# Mutations in a minibinder against a Nosematidae CID domain-containing protein

The target was a CID domain-containing protein from Nosematidae.

Target sequence: MTFFSKDYFLKLLKELTIADEQIKSLGVYVISFKEEYDNILEAYSFLYKDSSIHHKLVLLYLANQILQSVKGNDDSISGLQNGFKKFIIENFFKSKREALPYSTICEKFNDLERVWKERGVVKLQ

Starting minibinder sequence: SLEKEVERLIEEAESNPNVSEKGRKMVKKVRDRFEKYIKPGKYGALFLKLLKAILEKILEAASQ

Structure prediction before any mutation:
């Protein structure tokens, strides 16, 4: 039996806000369950698709928190790292286009892009 | 308080002979997170609720 619940994690993702404490807390939670990276990424991707642009931004902040927090080379860490990098590469610019009508949200997308470029976290096109 | 409740659950899980080896490894992770983040006051109520949920699953499994 696993101690990770995909349904509970979906609920946590739905309730997540941009608050720094919440993003950091859920980031530590994800890394604590790194062996479940397939289930984590599946839940994250599923919710992201159906989320408002505001909530997509929240979820991208979580992905950024996770990517900046992961350390080591084991398969689970690599699974989280590669999975979130791939998700961002595939979805970031589509979501940035979706954010264009909303200047504050669009500004936050630009901030994330800048952070990733500066720190080399994700190689964006 | 939620912090004291979580600490009590950690102690219970640490001393419970019916906790599986997988559960014991997870309890060690929970204790580490509690000491690193909760005790210094770095994280708040959401993180405590997350740790509580993990511990309740571990203890539930041990009671079967």
């Amino acid at each position: 039996m696993t101690f990770f619940s995909k349904d509970y994690f979906l609920k946590l993702l739905k309730e997540l806000t941009i608050a720094d404490e919440q993003i950091k807390s859920l980031g530590v939670y994800v890394i604590s369950f790194k062996e479940e990276y397939d289930n984590i990424l599946e839940a994250y991707s599923f919710l992201y698709k159906d989320s408002s642009i505001h909530h997509k931004l929240v979820l991208l902040y979580l992905a950024n928190q996770i990517l900046q927090s992961v350390k080591g080379n084991d398969d689970s860490i690599s699974g989280l790292q590669n999975g979130f990098k791939k998700f961002i590469i595939e979805n970031f610019f589509k979501s940035k286009r979706e954010a264009l009508p909303y200047s504050t949200i669009c500004e936050k997308f630009n901030d994330l892009e800048r952070v990733w470029k500066e720190r080399g976290v994700v190689k964006l096109q | 308080s939620l912090e004291k409740e979580v600490e009590r659950l950690i102690e219970e899980a640490e001393s419970n002979p019916n906790v599986s080896e997988k559960g014991r490894k997870m309890v060690k992770k929970v204790r580490d997170r509690f000491e690193k983040y909760i005790k210094p006051g770095k994280y708040g109520a959401l993180f405590l609720k997350l740790l509580k949920a993990i511990l309740e699953k571990i203890l539930e499994a041990a009671s079967q």

All structures and outcomes described here were computed, by predicting each complex and scoring its interface, and none was measured.

## Tyr37 to Val

Mutating Tyr37 to Val, in helix 2 of the binder, was predicted to weaken binding. The tyrosine had rested against target Val28, whereas valine made no consistent contact with the target. Binder Tyr43 also lost touch with Val28, and binder Lys29 lost its hydrogen bond to the backbone of target Ser32. Valine was probably too short to reach the hydrophobic surface that the ring had covered. The starting design remained the incumbent, the best design so far and the parent of the next variant.

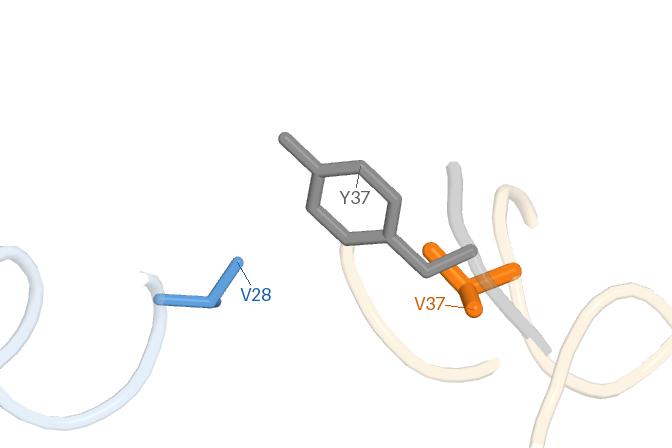
Binder Tyr37 to Val beside target Val28, with the old side chain in gray, the new one in orange and the target in blue. In every panel, a dashed line is a polar contact in that particular model; the text goes by what most predictions agree on, which may be fewer bonds.

## Met26 to Trp

With Met26 in binder helix 2 changed to Trp, predicted affinity rose sharply. Methionine had lain against target Phe3 and Phe33, and tryptophan kept these partners while also reaching Phe4 and Glu36. Its broad indole ring plausibly covered this aromatic patch more fully. Binder Arg33 shifted from target Val28 onto Ser32 and Phe33 and hydrogen-bonded to the Ser32 backbone, while binder Lys29 lost its bond to that backbone and binder Tyr43 left target Ser25. This variant became the incumbent.

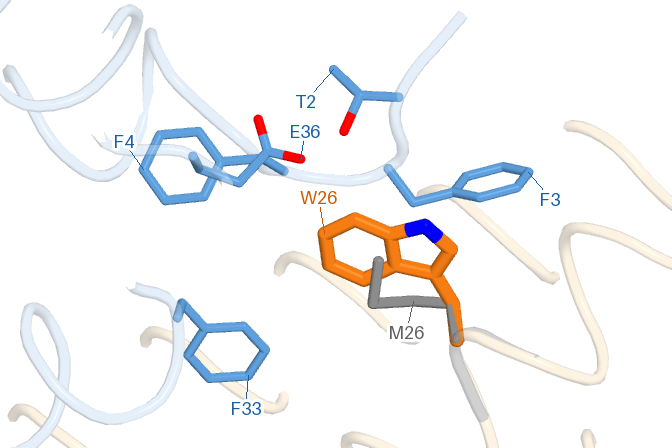
Binder Met26 to Trp near target Phe3, Phe4, Phe33 and Glu36, with the old binder overlaid on the new pose.

## Tyr43 to Ile, Leu50 to Phe and Lys57 to His

The variant combining Tyr43 to Ile, Leu50 to Phe and Lys57 to His was far inferior by the score. In the incumbent, Tyr43 in the binder's loop had touched target Lys24 and Val28. In helix 3, Leu50 had nestled among target Tyr8, Phe9, Leu12 and Tyr29, and Lys57 had lain along target Phe3 while hydrogen-bonding to the backbone of Thr2 and Phe4.

The variant could not be placed reliably on the target, so its contacts were unknown. A rigid phenyl ring may have crowded the leucine's site, but no single mutation could be blamed, and none was kept.

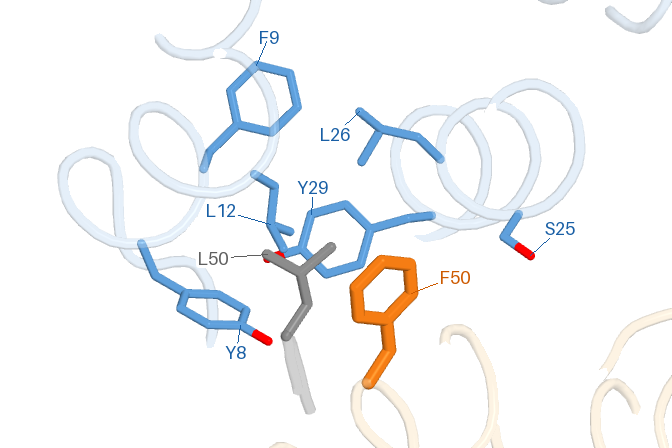
Binder Leu50 to Phe among target Tyr8, Phe9, Leu12, Ser25, Leu26 and Tyr29.

## Trp26 to Met, Arg33 to Ile and Leu46 to Tyr

The modelled interaction got weaker when the binder received Trp26 to Met, Arg33 to Ile and Leu46 to Tyr together. Of the tryptophan's target partners, methionine retained only Phe33. Ile33, whose side chain cannot form hydrogen bonds, met target Val28 in place of Ser32 and Phe33. Early in helix 3, Tyr46 kept the contact with target Gln22 but exchanged Leu12 for Ser25. Among other shifts, binder Gly44 lost its backbone hydrogen bond to target Ser25. The losses may have outweighed the gains, although the mutations could not be judged separately. The Trp26 design remained the incumbent.

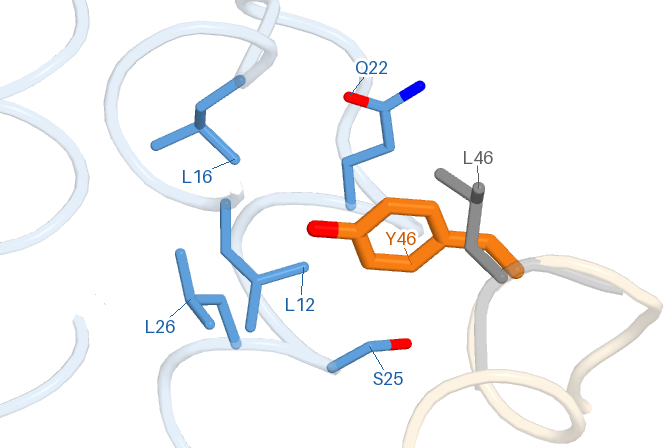
Binder Leu46 to Tyr near target Leu12, Gln22 and Ser25, with the old binder overlaid on the new pose.

## Tyr43 to His

Changing binder Tyr43 to His was expected to reduce affinity. Histidine preserved the loop's contacts with target Lys24 and Val28 and added both packing and a hydrogen bond with Ser25. Meanwhile, the backbone of binder Gly44 lost its own bond to that serine. The new hydrogen bond thus appeared to be a trade, and the smaller, more polar ring may have covered Val28 less well. Tyr43 was retained.

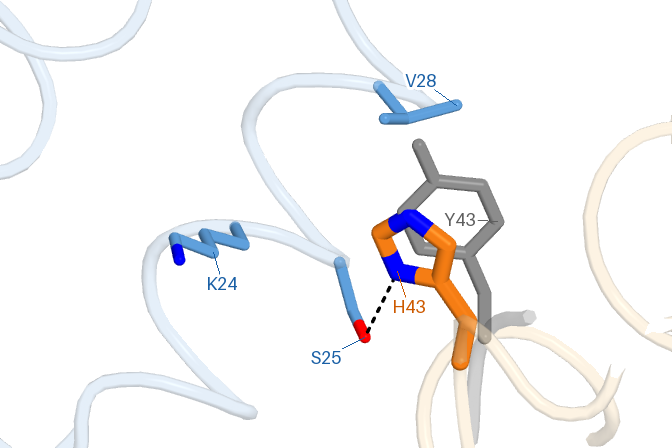
Binder Tyr43 to His beside target Lys24, Ser25 and Val28.

## Leu46 to Arg

Predicted affinity fell steeply on mutating binder Leu46 to Arg. Leucine had contacted target Leu12 and Gln22, but the arginine variant gave no trustworthy arrangement of the complex. A charged group is costly to shield from water beside a nonpolar residue such as Leu12, which offered a possible but unconfirmed explanation. The mutation was discarded.

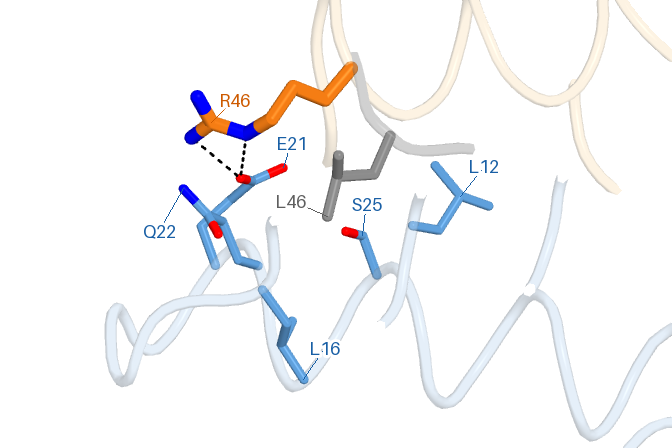
Binder Leu46 to Arg near target Leu12, Leu16, Glu21, Gln22 and Ser25.

## Ile54 to Val

Shortening Ile54 to Val in binder helix 3 was predicted to weaken binding greatly. Isoleucine had spanned target Tyr29 and Phe33, whereas valine reached only Phe33. Binder Trp26 also lost target Phe4 and Glu36, and the hydrogen bonds around target Ser32 were rearranged. Removing a single carbon apparently loosened the packing against the aromatic rings enough to alter how the binder sat, and a renewed contact between binder Tyr43 and target Ser25 did not compensate. Ile54 stayed.

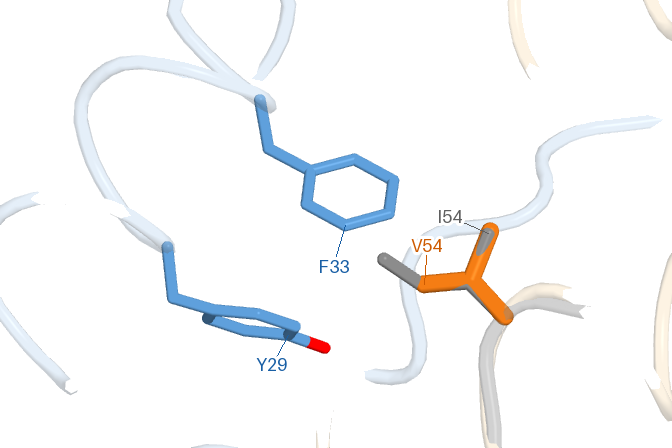
Binder Ile54 to Val beside target Tyr29 and Phe33, with the old binder overlaid on the new pose.

## Ala45 to Lys, Leu46 to Met and Leu50 to Trp

A variant carrying Ala45 to Lys, Leu46 to Met and Leu50 to Trp, all in binder helix 3, was markedly inferior by the score. Ala45 had only grazed target Glu21, while the leucines had covered target Leu12 and its surroundings. The new complex was too uncertain for contacts to be assigned. The bulk of tryptophan was one possible cause, but its effect could not be separated from those of the other mutations. The incumbent was unchanged.

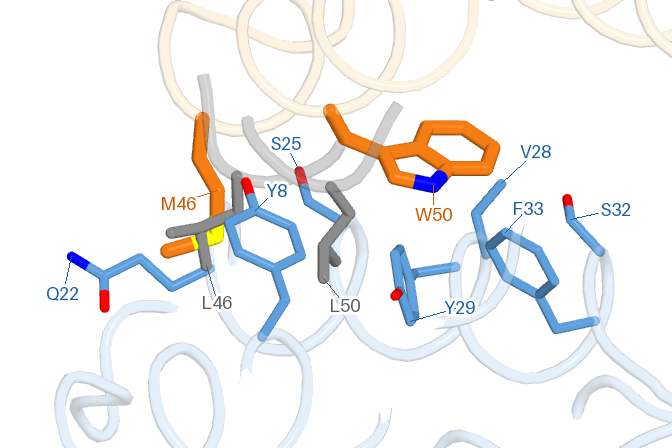
Binder Leu50 to Trp and Leu46 to Met, shown with target residues including Tyr8, Gln22, Ser25 and Tyr29.

## Gly44 to Tyr

Mutating Gly44 to Tyr in the binder's loop made the modelled interaction much weaker. The glycine backbone had hydrogen-bonded to target Glu21 and Ser25, and with tyrosine no dependable binding position emerged. Glycine allows close approach and backbone angles that other residues disfavor, so a large side chain may have obstructed the target or distorted the turn into helix 3. Gly44 was kept.

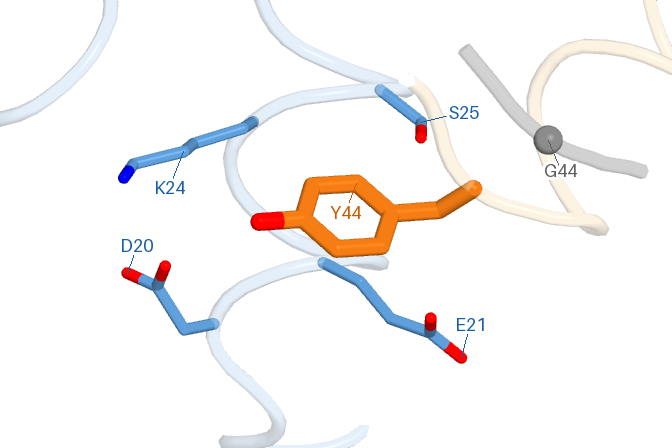
Binder Gly44 to Tyr near target Asp20, Glu21, Lys24 and Ser25.

## Lys57 to Ile

The binder mutation Lys57 to Ile was expected to reduce affinity substantially. Isoleucine still touched target Phe3 but could not reproduce the lysine's hydrogen bonds to the backbone of Thr2 and Phe4. Binder Trp26 also slipped from target Phe4 and Glu36 toward Ser32. In this incumbent, the long, amine-tipped lysine probably helped hold the target's N-terminal segment against the binder. The mutation was not carried forward.

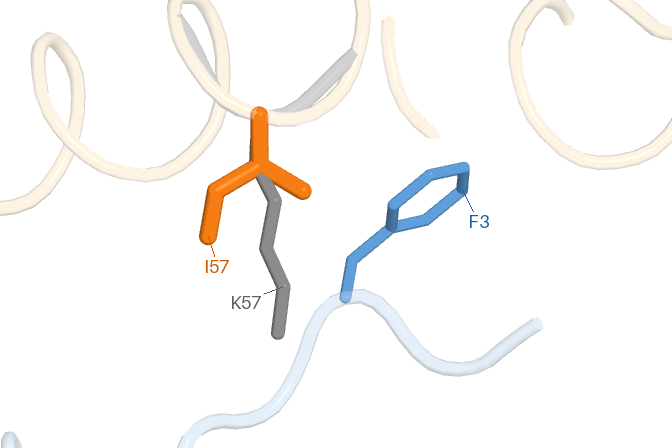
Binder Lys57 to Ile beside target Phe3, with the old binder overlaid on the new pose.

## Trp26 to Met, Phe34 to Val and Leu46 to Tyr

Together, the binder mutations Trp26 to Met, Phe34 to Val and Leu46 to Tyr were predicted to strengthen binding. Met26 held target Phe3 and Phe33 but gave up Phe4 and Glu36, and Tyr46 lay against target Gln22 and Ser25, leaving Leu12. Position 34 in helix 2 had no persistent target contact with either side chain. Binder Lys29 regained its hydrogen bond to the target Ser32 backbone, binder Arg33 switched from that backbone to the serine's side chain, and binder Tyr43 returned to target Ser25.

The earlier variant with Met26 and Tyr46 had been inferior by the score, and it differed only in having Ile33 and Phe34. Keeping Arg33, introducing Val34, or both therefore mattered. Val34 might have adjusted the packing of the binder's own helices, but the contacts did not explain the gain. This variant became the incumbent, with all three mutations.

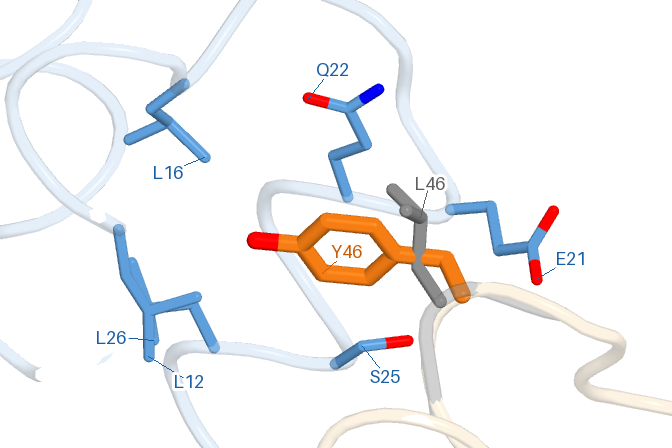
Binder Leu46 to Tyr near target Leu12, Glu21, Gln22 and Ser25, with the old binder overlaid on the new pose.

## Phe47 to Leu

Predicted affinity rose when Phe47 in binder helix 3 was changed to Leu. Both side chains contacted target Ser25 and Val28, and the differences appeared elsewhere. Binder Tyr46 now leaned on target Glu21 and formed a backbone hydrogen bond to it, replacing that from binder Gly44, while binder Lys29 gained a salt bridge with target Glu35. The smaller leucine may have let the start of helix 3, where free backbone amides suit a carboxylate, settle against Glu21. Leu47 was carried forward in the new incumbent.

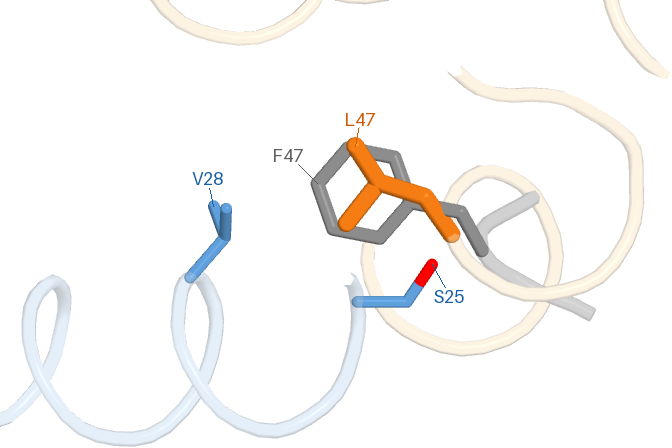
Binder Phe47 to Leu beside target Ser25 and Val28.

## Lys22 to Arg

Changing Lys22 to Arg in binder helix 2 left predicted affinity essentially unchanged. Either residue rested on target Phe3, suggesting that the two long, positively charged side chains served equally well at this edge of the interface. The incumbent kept Lys22.

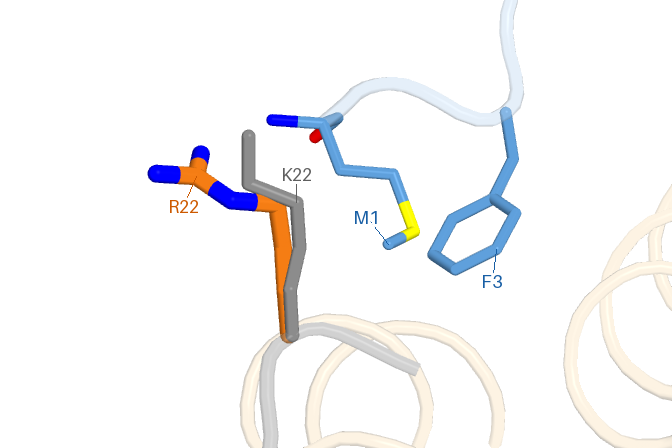
Binder Lys22 to Arg near target Met1 and Phe3.

## Arg33 to Met

The variant with binder Arg33 changed to Met was about level with the incumbent by the score. Arginine had touched target Val28 and hydrogen-bonded to Ser32, whereas methionine simply lay against Ser32. The hydrogen bond therefore seemed dispensable here, perhaps because water competed for it or the new packing offset its loss. Arg33 was retained.

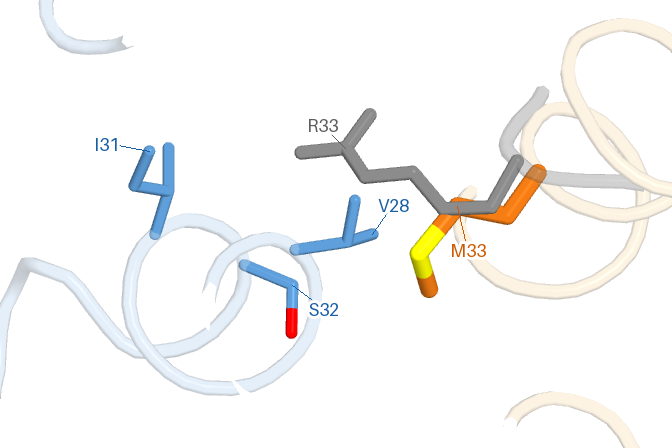
Binder Arg33 to Met near target Val28, Ile31 and Ser32.

## Tyr37 to Leu, Gly41 to Ser and Ala53 to Pro

Combining Tyr37 to Leu, Gly41 to Ser and Ala53 to Pro in the binder was expected to reduce affinity. Leu37 still met target Val28, Pro53 still met target Tyr8, and loop position 41 remained without a stable partner, so the contacts did not account for the result. Proline lacks the amide hydrogen needed within a helix and may have strained helix 3, although it was not tested alone. None of these mutations was adopted.

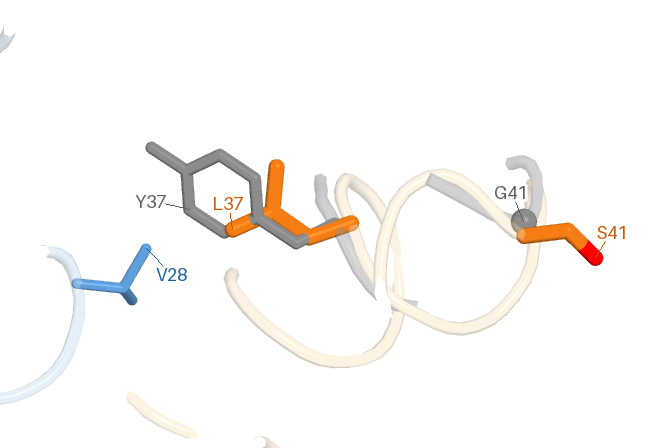
Binder Tyr37 to Leu and Gly41 to Ser, shown with target Val28.

## Arg33 to Ala, Tyr46 to Met and Leu50 to Trp

The modelled interaction became far weaker with the binder mutations Arg33 to Ala, Tyr46 to Met and Leu50 to Trp. Ala33 lost the hydrogen bond to target Ser32 and scarcely reached Val28. Met46 kept only target Gln22, and the backbone hydrogen bond to Glu21 passed back to binder Gly44. Trp50 touched the same target residues as leucine had (Leu12, Ser25, Leu26 and Tyr29), while binder Ala53 lost target Tyr8. Thinner packing at positions 33 and 46 and extra bulk at 50 could each have contributed. The variant was rejected.

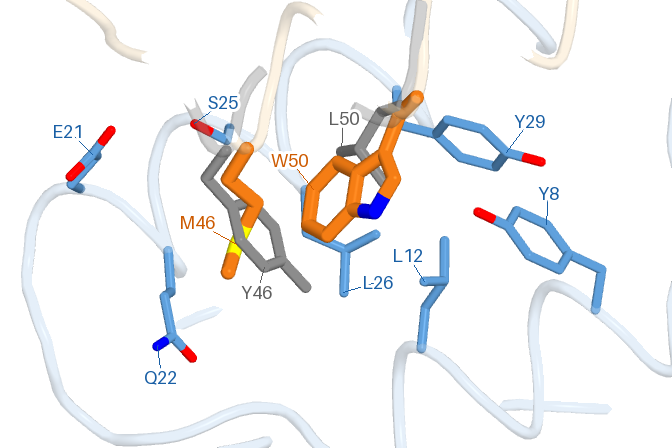
Binder Leu50 to Trp and Tyr46 to Met among target Tyr8, Leu12, Glu21, Gln22, Ser25, Leu26 and Tyr29.

## The final design and what the predictions favored

The best design differed from the start by Phe34 to Val, Leu46 to Tyr and Phe47 to Leu. It was far superior to the start by the score, and its interface was predicted with confidence.

Final sequence: SLEKEVERLIEEAESNPNVSEKGRKMVKKVRDRVEKYIKPGKYGAYLLKLLKAILEKILEAASQ

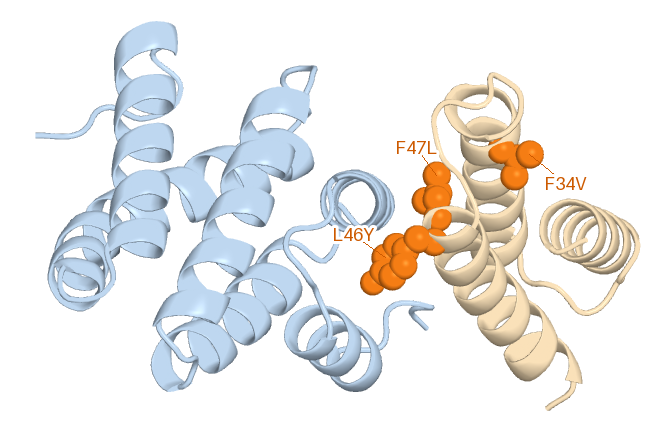
The whole final complex, with the target in pale blue, the binder in pale orange and the side chains that differ from the start as orange spheres.

The predictions favored closely fitted aliphatic side chains on binder helix 3: Leu47 against target Ser25 and Val28, Leu50 against Leu12, Leu26 and Tyr29, and Ile54 across Tyr29 and Phe33. Target Phe3 and Phe33 suited a sizeable hydrophobic residue at binder position 26. Trp was much preferred as a single mutation, although the best design carried Met. Binder Lys22, Lys57 and Ile58 also surrounded Phe3.

Around target Glu21, Ser25 and Val28, the predictions favored a binder with Tyr37, Tyr43 and Gly44, and with the backbone at the start of helix 3 available to Glu21. Tyr46 and Val34 were supported only as part of a combination. Long side chains were interchangeable at binder positions 22 (Lys or Arg) and 33 (Arg or Met).

The changes to avoid in the binder, on these predictions, were Val at 37 or 54, His at 43, bulk at 44, Arg at 46 and Ile at 57. Aromatic residues at 50 and proline at 53 also warranted caution, although they were only tested alongside other mutations.